Researcher: The target is the bacterial small ribosomal subunit protein bS20: MPNLKSSKKRARQAIKRTAYNRYWRKTMKTYIKKARKAILAGNLEEARKLVYDAQRMIDKVASKGVIHKREAARRKSRIMGMLAKAEKSMAQTQE

The starting nanobody, numbered sequentially along its chain, is: DVQLVESGGGLVQAGGSLRLSCAASGFIFIDYAMYWGRQAPGKGREWVSGIYRGTNKAAYASSVKGRFTISRDNAKNTLYLQMNNLKPEDTALYYCVKYSVYYDSSEGAYEFFNYWGQGTQVTVSS

Predicted starting complex, target first:
């Protein structure tokens, strides 16, 4: 059985998958970071736009098989929830 | 206790300028992002401009970008809004807001608490 040949092929493919996954995970994290920074600064007009962009990027990265569907859902839920909390605080009146 | 006292509002003709000030006390001013909000008659509250904690990096609502300039003087615990080329639609009660955001490690989530001043009225006549 050519087990050595199969091991070399699997190693090469693992290297390519690792680089591909790193690139797309980093890209996704950049989008999330931009959205989070806008929320933390109180720029909610910009934050709504950036959260939308981050959601689209998270879904794109998941469709490439780079992250699991459950991770994508969790990351979207966290950033949307953070924005929703910030928007709610904007509407509240200090008594 | 957090106190935010706005001043500098008034009546001005369209095209004119005003400078709003907000004297802040009761917290470490440089540790917090600050913003100006406004509420026009019969409308909800609107975010106008914000400034990051400990920096002069600023952001603006699209309706005021290029006309308004936010700044802060951390030594004087004072937030400013320079408003130029004022328009009748800028008429509103303007509020200074301390933007308090807190990471709650027990919840694993951010929590948001905003403190609003009493407001200063800006009225722009046509």
């Amino acid at each position: 059985m050519p087990n050595l040949k199969s091991s070399k092929k699997r190693a090469r493919q693992a290297i390519k998958r690792t680089a591909y996954n790193r690139y797309w995970r980093k890209t996704m994290k950049t989008y999330i970071k931009k959205a989070r920074k806008a929320i933390l600064a109180g720029n909610l007009e910009e934050a709504r736009k950036l959260v939308y962009d981050a959601q689209r990027m998270i879904d794109k990265v998941a469709s490439k098989g780079v992250i699991h569907k459950r991770e994508a859902a969790r990351r979207k839920s966290r950033i949307m929830g953070m924005l929703a909390k910030a928007e709610k605080s904007m509407a509240q009146t200090q008594e | 206790d957090v106190q935010l006292v706005e001043s500098g509002g008034g009546l001005v003709q369209a095209g004119g300028s005003l400078r709003l000030s907000c004297a802040a006390s009761g917290f470490i001013f440089i540790d917090y992002a600050m913003y100006w909000g406004r509420q026009a008659p019969g409308k909800g509250r609107e975010w106008v401009s914000g400034i990051y904690r400990g920096t002069n990096k600023a952001a603006y609502a699209s309706s005021v970008k290029g006309r308004f300039t936010i700044s802060r003087d951390n030594a004087k615990n004072t937030l400013y809004l320079q408003m130029n080329n004022l328009k009748p639609e800028d008429t509103a009660l303007y509020y200074c807001v301390k933007y308090s955001v807190y990471y709650d490690s027990s919840e694993g989530a951010y929590e948001f608490f905003n403190y609003w001043g009493q407001g200063t009225q800006v009225t722009v006549s046509s």

Where do they meet?

Modeller: Mainly at two helical stretches of the target, around Leu40 and from Met82 to Met90, and the adjoining loops. The binder's CDR3 supplies most contacts, with help from CDR1, CDR2 and the framework. All structures and rankings here come from prediction, and no affinity has been measured.

Researcher: What happens with Tyr52 to Asn and Ala59 to Lys in CDR2, plus Tyr99 to Phe in CDR3?

Modeller: The variant ranks about the same, so the parent sequence stays. Asn52 loses contact with the target's Ala41, and Lys59 only grazes its Asn43. Phe99 cannot hydrogen-bond to the target's Ile39 backbone as tyrosine does, but still rests against Leu40, Ala41 and Gly42. The binder's Phe112 also gains contact with Leu40, perhaps offsetting the losses.

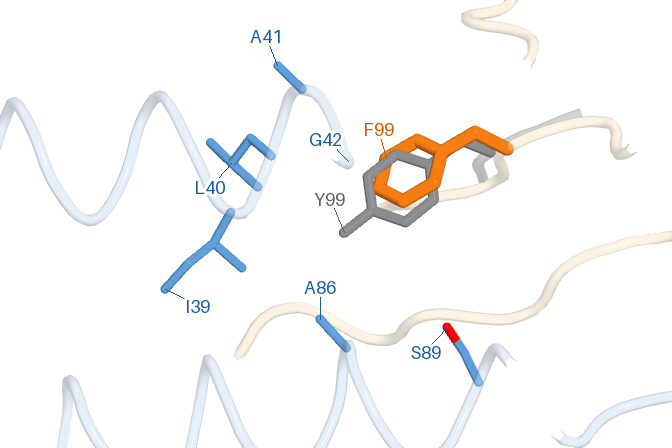
Tyr99 to Phe near target Ile39 to Gly42, with the old side chain gray, the new one orange and target residues blue. Throughout, dashed lines are the polar contacts of just the one model drawn; the text follows the consensus of the predictions, so the two can differ.

Researcher: And Tyr35 to Asp in CDR1, with Tyr99 to Lys and Ala109 to Lys in CDR3?

Modeller: That ranks worse, with no reliable pose. In the parent sequence, Tyr35 lies against the target's Met90, Tyr99 covers its Leu40 to Gly42, and Ala109 brushes its Lys85. Charges probably suit the two largely nonpolar patches poorly, though no substitution can be singled out.

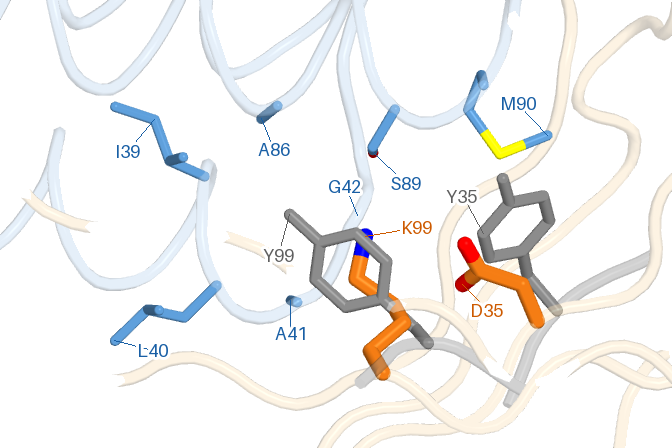
Tyr99 to Lys and Tyr35 to Asp, with target Ile39 to Gly42 and Met90.

Researcher: What about Tyr115 to Leu in CDR3?

Modeller: The ranking is essentially unchanged, and Tyr115 stays. Its ring touches Gln94 in the target's tail, while leucine finds no lasting partner, so that contact seems to matter little.

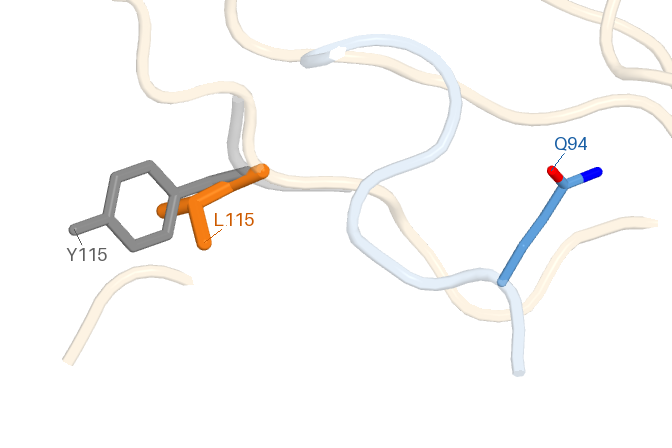
Tyr115 to Leu beside target Gln94.

Researcher: Take Tyr52 to Phe and Ala58 to Thr in CDR2, with Val101 to Pro in CDR3.

Modeller: Together they are expected to help, and this becomes the parent sequence. Phe52 keeps the contact with the target's Ala41, Pro101 keeps the one with its Leu40, and position 58 has no steady partner either way. Proline might stiffen the loop, but the contacts do not explain the gain.

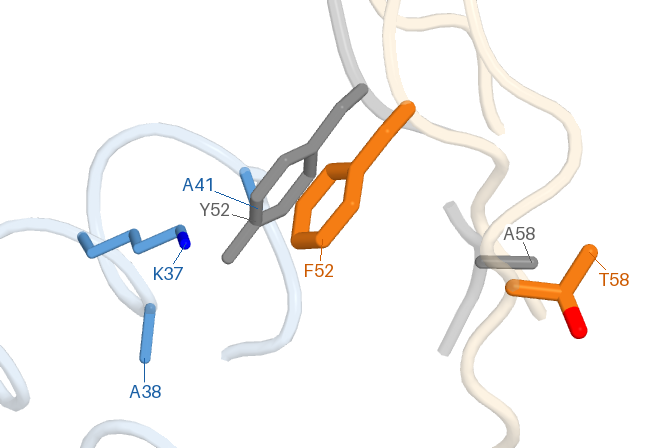
Tyr52 to Phe and Ala58 to Thr, with target Lys37, Ala38 and Ala41.

Researcher: How do Phe52 to Val and Pro101 to Lys fare?

Modeller: The pair ranks worse, and its placement is uncertain. Valine offers less surface to the target's Ala41, and lysine brings a charge where proline meets its hydrophobic Leu40. Either could be responsible.

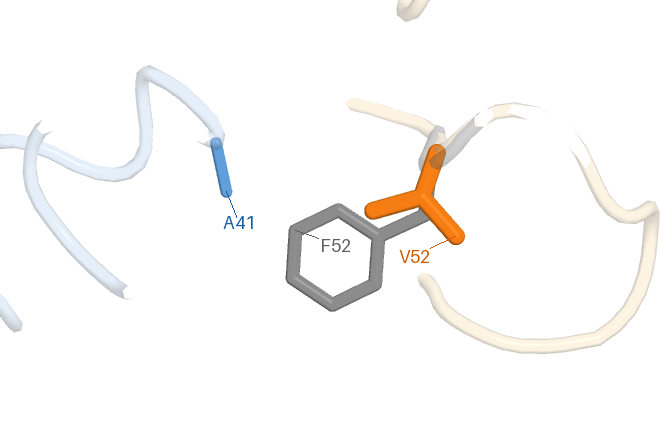
Phe52 to Val near target Ala41, with the variant overlaid on the parent sequence's pose.

Researcher: Suppose we change Tyr35 to Arg and, in CDR3, Tyr110 to Arg.

Modeller: Expect that to hurt badly. No dependable pose emerges. Tyr35 normally meets the target's Met90, while Tyr110 lies on Leu40 and Met82 and hydrogen-bonds to Lys85 through its backbone. Arginines may cover those greasy side chains poorly and be repelled by this basic target.

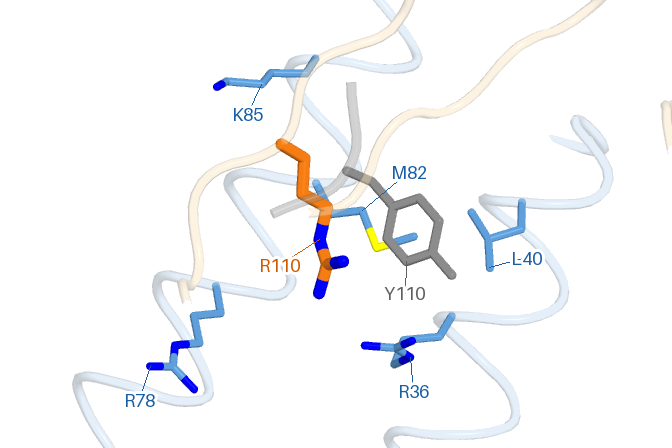
Tyr110 to Arg among target Arg36, Leu40, Arg78, Met82 and Lys85.

Researcher: What of Tyr99 to Leu with Ala109 to Glu?

Modeller: This variant ranks far worse and has no convincing placement. Leucine gives up the hydrogen bond to the target's Ile39 and the ring that covers Leu40 to Gly42 and, in this parent sequence, Met90. Glutamate might complement the target's nearby Lys85, but its own effect cannot be separated here.

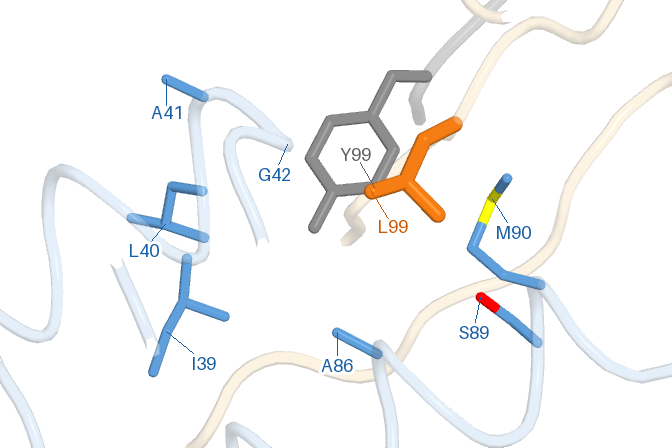
Tyr99 to Leu, with target Ile39 to Gly42 and Met90.

Researcher: And Tyr35 to Leu, Phe52 to Thr and Tyr99 to Asp together?

Modeller: They are expected to hurt greatly, leaving the binding mode unresolved. The binder loses the rings facing the target's Met90, Ala41 and Gly42. Smaller side chains probably leave gaps, and aspartate would be costly to bury.

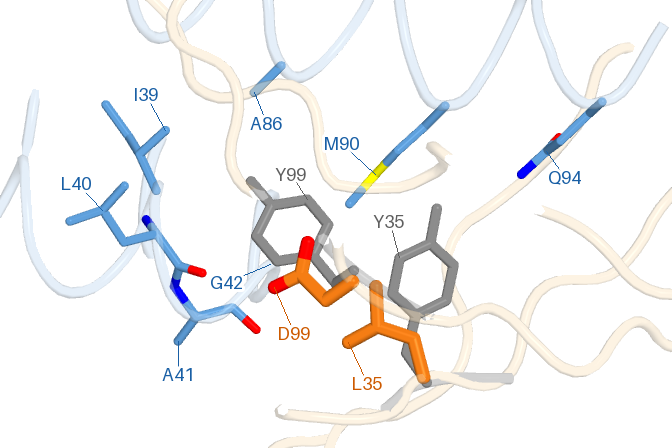
Tyr99 to Asp and Tyr35 to Leu near target Ile39 to Gly42 and Met90, overlaid on the parent sequence's pose.

Researcher: What does Tyr99 to Leu do alone?

Modeller: It ranks far worse, again without a trustworthy pose, so this substitution suffices to do the damage. Hydrophobicity is apparently not enough here. Since the earlier Phe99 variant holds its rank without the hydrogen bond to the target's Ile39, the flat ring may matter more than the hydroxyl, although that variant has other changes too.

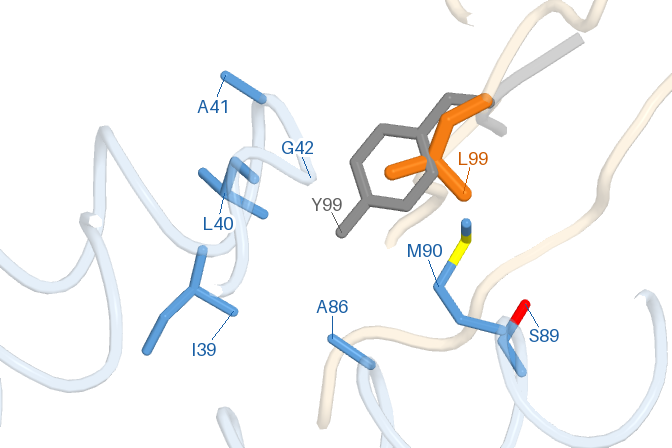
Tyr99 to Leu amid target Ile39 to Gly42, Ala86, Ser89 and Met90.

Researcher: And Tyr99 to Leu paired with Gly108 to Trp in CDR3?

Modeller: Far worse is how that ranks too, with no settled pose. Gly108 has no steady target contact in the parent sequence, and a large ring there does not make up for the one removed at 99.

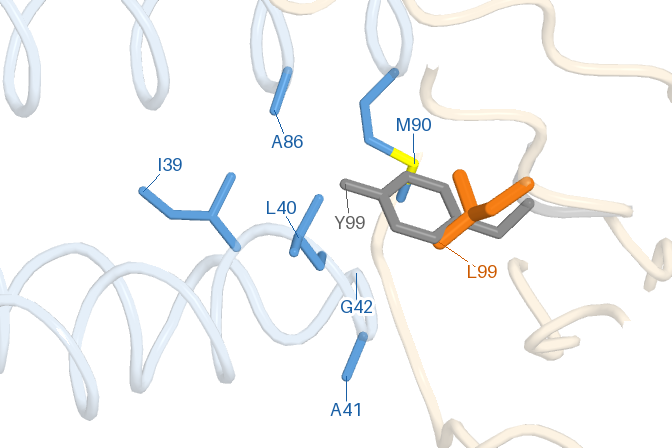
Tyr99 to Leu near target Ile39 to Gly42, Ala86 and Met90.

Researcher: Consider Ala33 to Trp in CDR1, with Pro101 to Trp and Phe112 to Gln in CDR3.

Modeller: The combination is expected to hurt severely, and it cannot be placed with confidence. Phe112 spans both target helices, touching Ile39, Met82, Lys85 and Ala86, and polar glutamine is probably a poor replacement. The tryptophans could also crowd the target's Ala41 and Leu40, where small residues sit in the parent sequence.

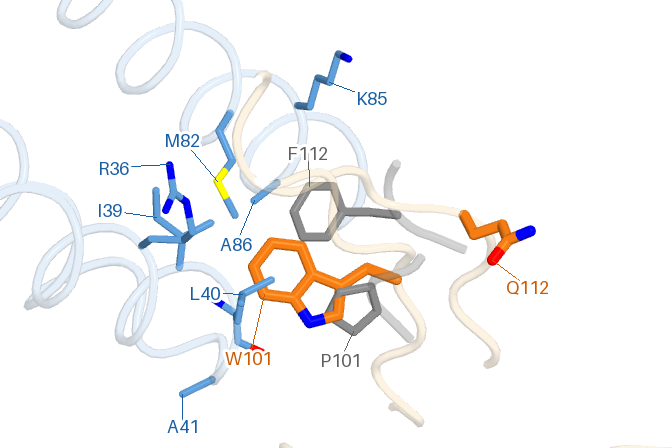
Phe112 to Gln and Pro101 to Trp near target Ile39, Leu40, Met82 and Lys85, overlaid on the parent sequence's pose.

Researcher: What about Arg53 to Trp in CDR2 and Phe113 to Tyr in CDR3?

Modeller: This ranks better, and both are carried forward. Arg53 has no steady partner, whereas Trp53 lies against the target's Ala41 and forms a backbone-to-backbone hydrogen bond with it. Neither ring at 113 makes a firm contact. That points toward position 53, where shedding a positive charge may also help, but neither substitution is tested alone.

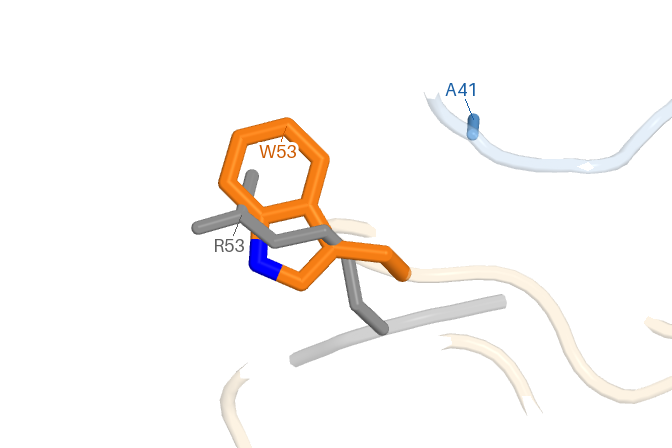
Arg53 to Trp beside target Ala41, with the old binder overlaid on the new pose.

Researcher: And Asn114 to Thr in CDR3?

Modeller: It is expected to help, and joins the parent sequence. Threonine gives up one hydrogen bond to the target's Ser89, keeps the one to that residue's backbone, and adds contact with Met90, which plausibly suits its methyl group. Elsewhere, the binder's Tyr35 gains a hydrogen bond to the target's Gly42 backbone, and Phe112 reaches Leu40.

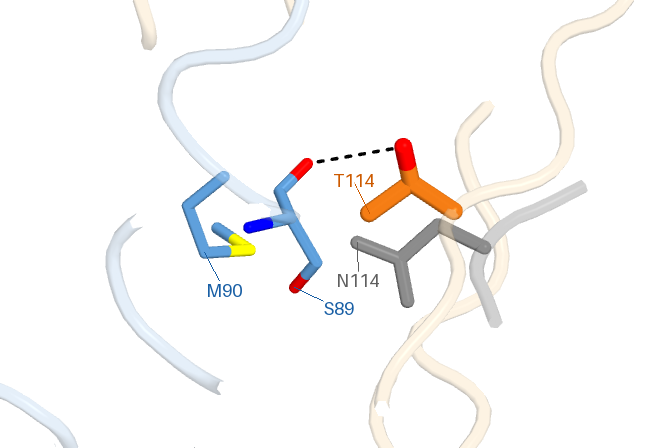
Asn114 to Thr beside target Ser89 and Met90.

Researcher: How about Tyr35 to Phe, with Glu111 to Val and Tyr113 to Ser in CDR3?

Modeller: That variant ranks worse. Phe35 touches the target's Gly42 and Met90 but cannot make the hydrogen bond. Val111 forfeits the salt bridge to the target's Lys85, and the binder's Tyr110 loses its backbone bond there too. Position 113 only skims the target's Ser89 either way, so the lost polar contacts are the likelier cause.

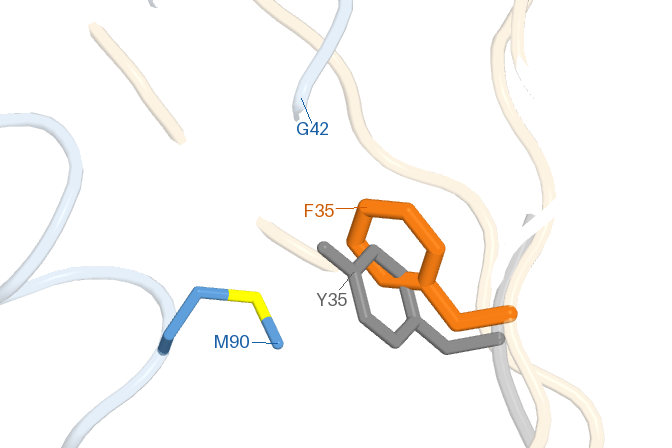
Tyr35 to Phe, with target Gly42 and Met90.

Researcher: What follows from Tyr110 to Trp, Phe112 to Tyr and Tyr113 to Glu?

Modeller: A much worse ranking. Trp110 still meets the target's Leu40 and Met82 but drops the backbone bond to Lys85. Tyr112 retains the target's Ile39, Lys85 and Ala86 while losing Leu40 and Met82, and Glu113 has no steady partner. The altered loop seems to fit less closely, though the blame cannot be divided.

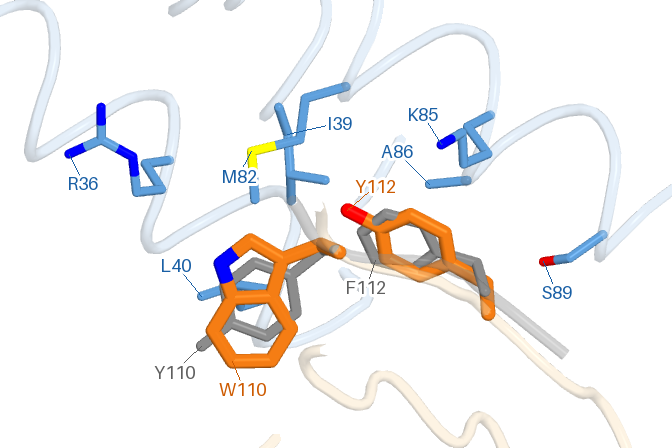
Phe112 to Tyr and Tyr110 to Trp among target Ile39, Leu40, Met82, Lys85 and Ala86.

Researcher: And Phe52 to Val, Tyr99 to Thr and Phe112 to Tyr?

Modeller: These are expected to hurt. The pose shifts, and Val52 only brushes the target's Lys37 and Ala41, whereas Phe52 by now rests on Gly42 and Asn43. Thr99 hydrogen-bonds to the target's Leu40 backbone instead of Ile39 and leaves Gly42 and Met90. The binder's Tyr35 and Trp53 lose their hydrogen bonds too. Tyr112 keeps all of phenylalanine's partners here, which suggests the smaller residues at 52 and 99 are responsible.

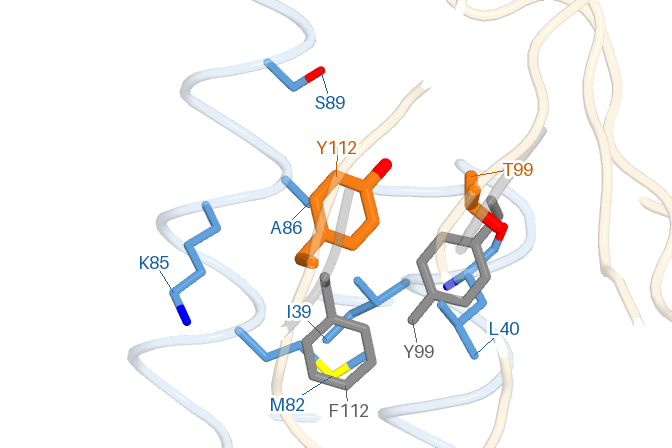
Phe112 to Tyr and Tyr99 to Thr near target Ile39, Leu40, Met82 and Lys85, with the old binder overlaid on the new pose.

Researcher: Which design comes out on top?

Modeller: The one carrying Phe52, Trp53, Thr58, Pro101, Tyr113 and Thr114. It ranks far better than the start, with a confidently predicted interface: DVQLVESGGGLVQAGGSLRLSCAASGFIFIDYAMYWGRQAPGKGREWVSGIFWGTNKTAYASSVKGRFTISRDNAKNTLYLQMNNLKPEDTALYYCVKYSPYYDSSEGAYEFYTYWGQGTQVTVSS

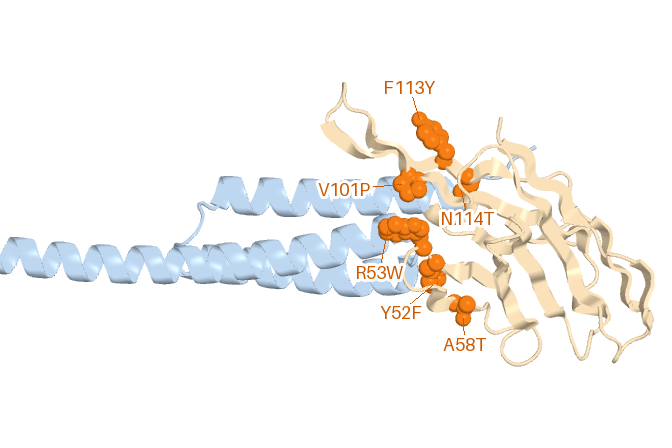
The whole final complex, with the target pale blue, the binder pale orange and side chains differing from the start as orange spheres.

Researcher: So what does this target want from a binder?

Modeller: The predictions favor aromatic cover for its Ile39 to Gly42, Met82 and Met90, supported by hydrogen bonds to its backbone. On the binder, that means a ring at 99, the clearest requirement, with Tyr35, Tyr110 and Phe112 alongside. Phe52 and Trp53 cover the target's Ala41 to Asn43, compact Pro101 meets Leu40, Thr114 suits Ser89 and Met90, and Glu111 pairs with Lys85. The framework's Trp47 also rests on Met90.

They disfavor leucine at 99 and, judging from combined substitutions, charges at 35, 99, 101 or 110, small residues at 52, and losing the polar contacts to the target's Gly42 and Lys85.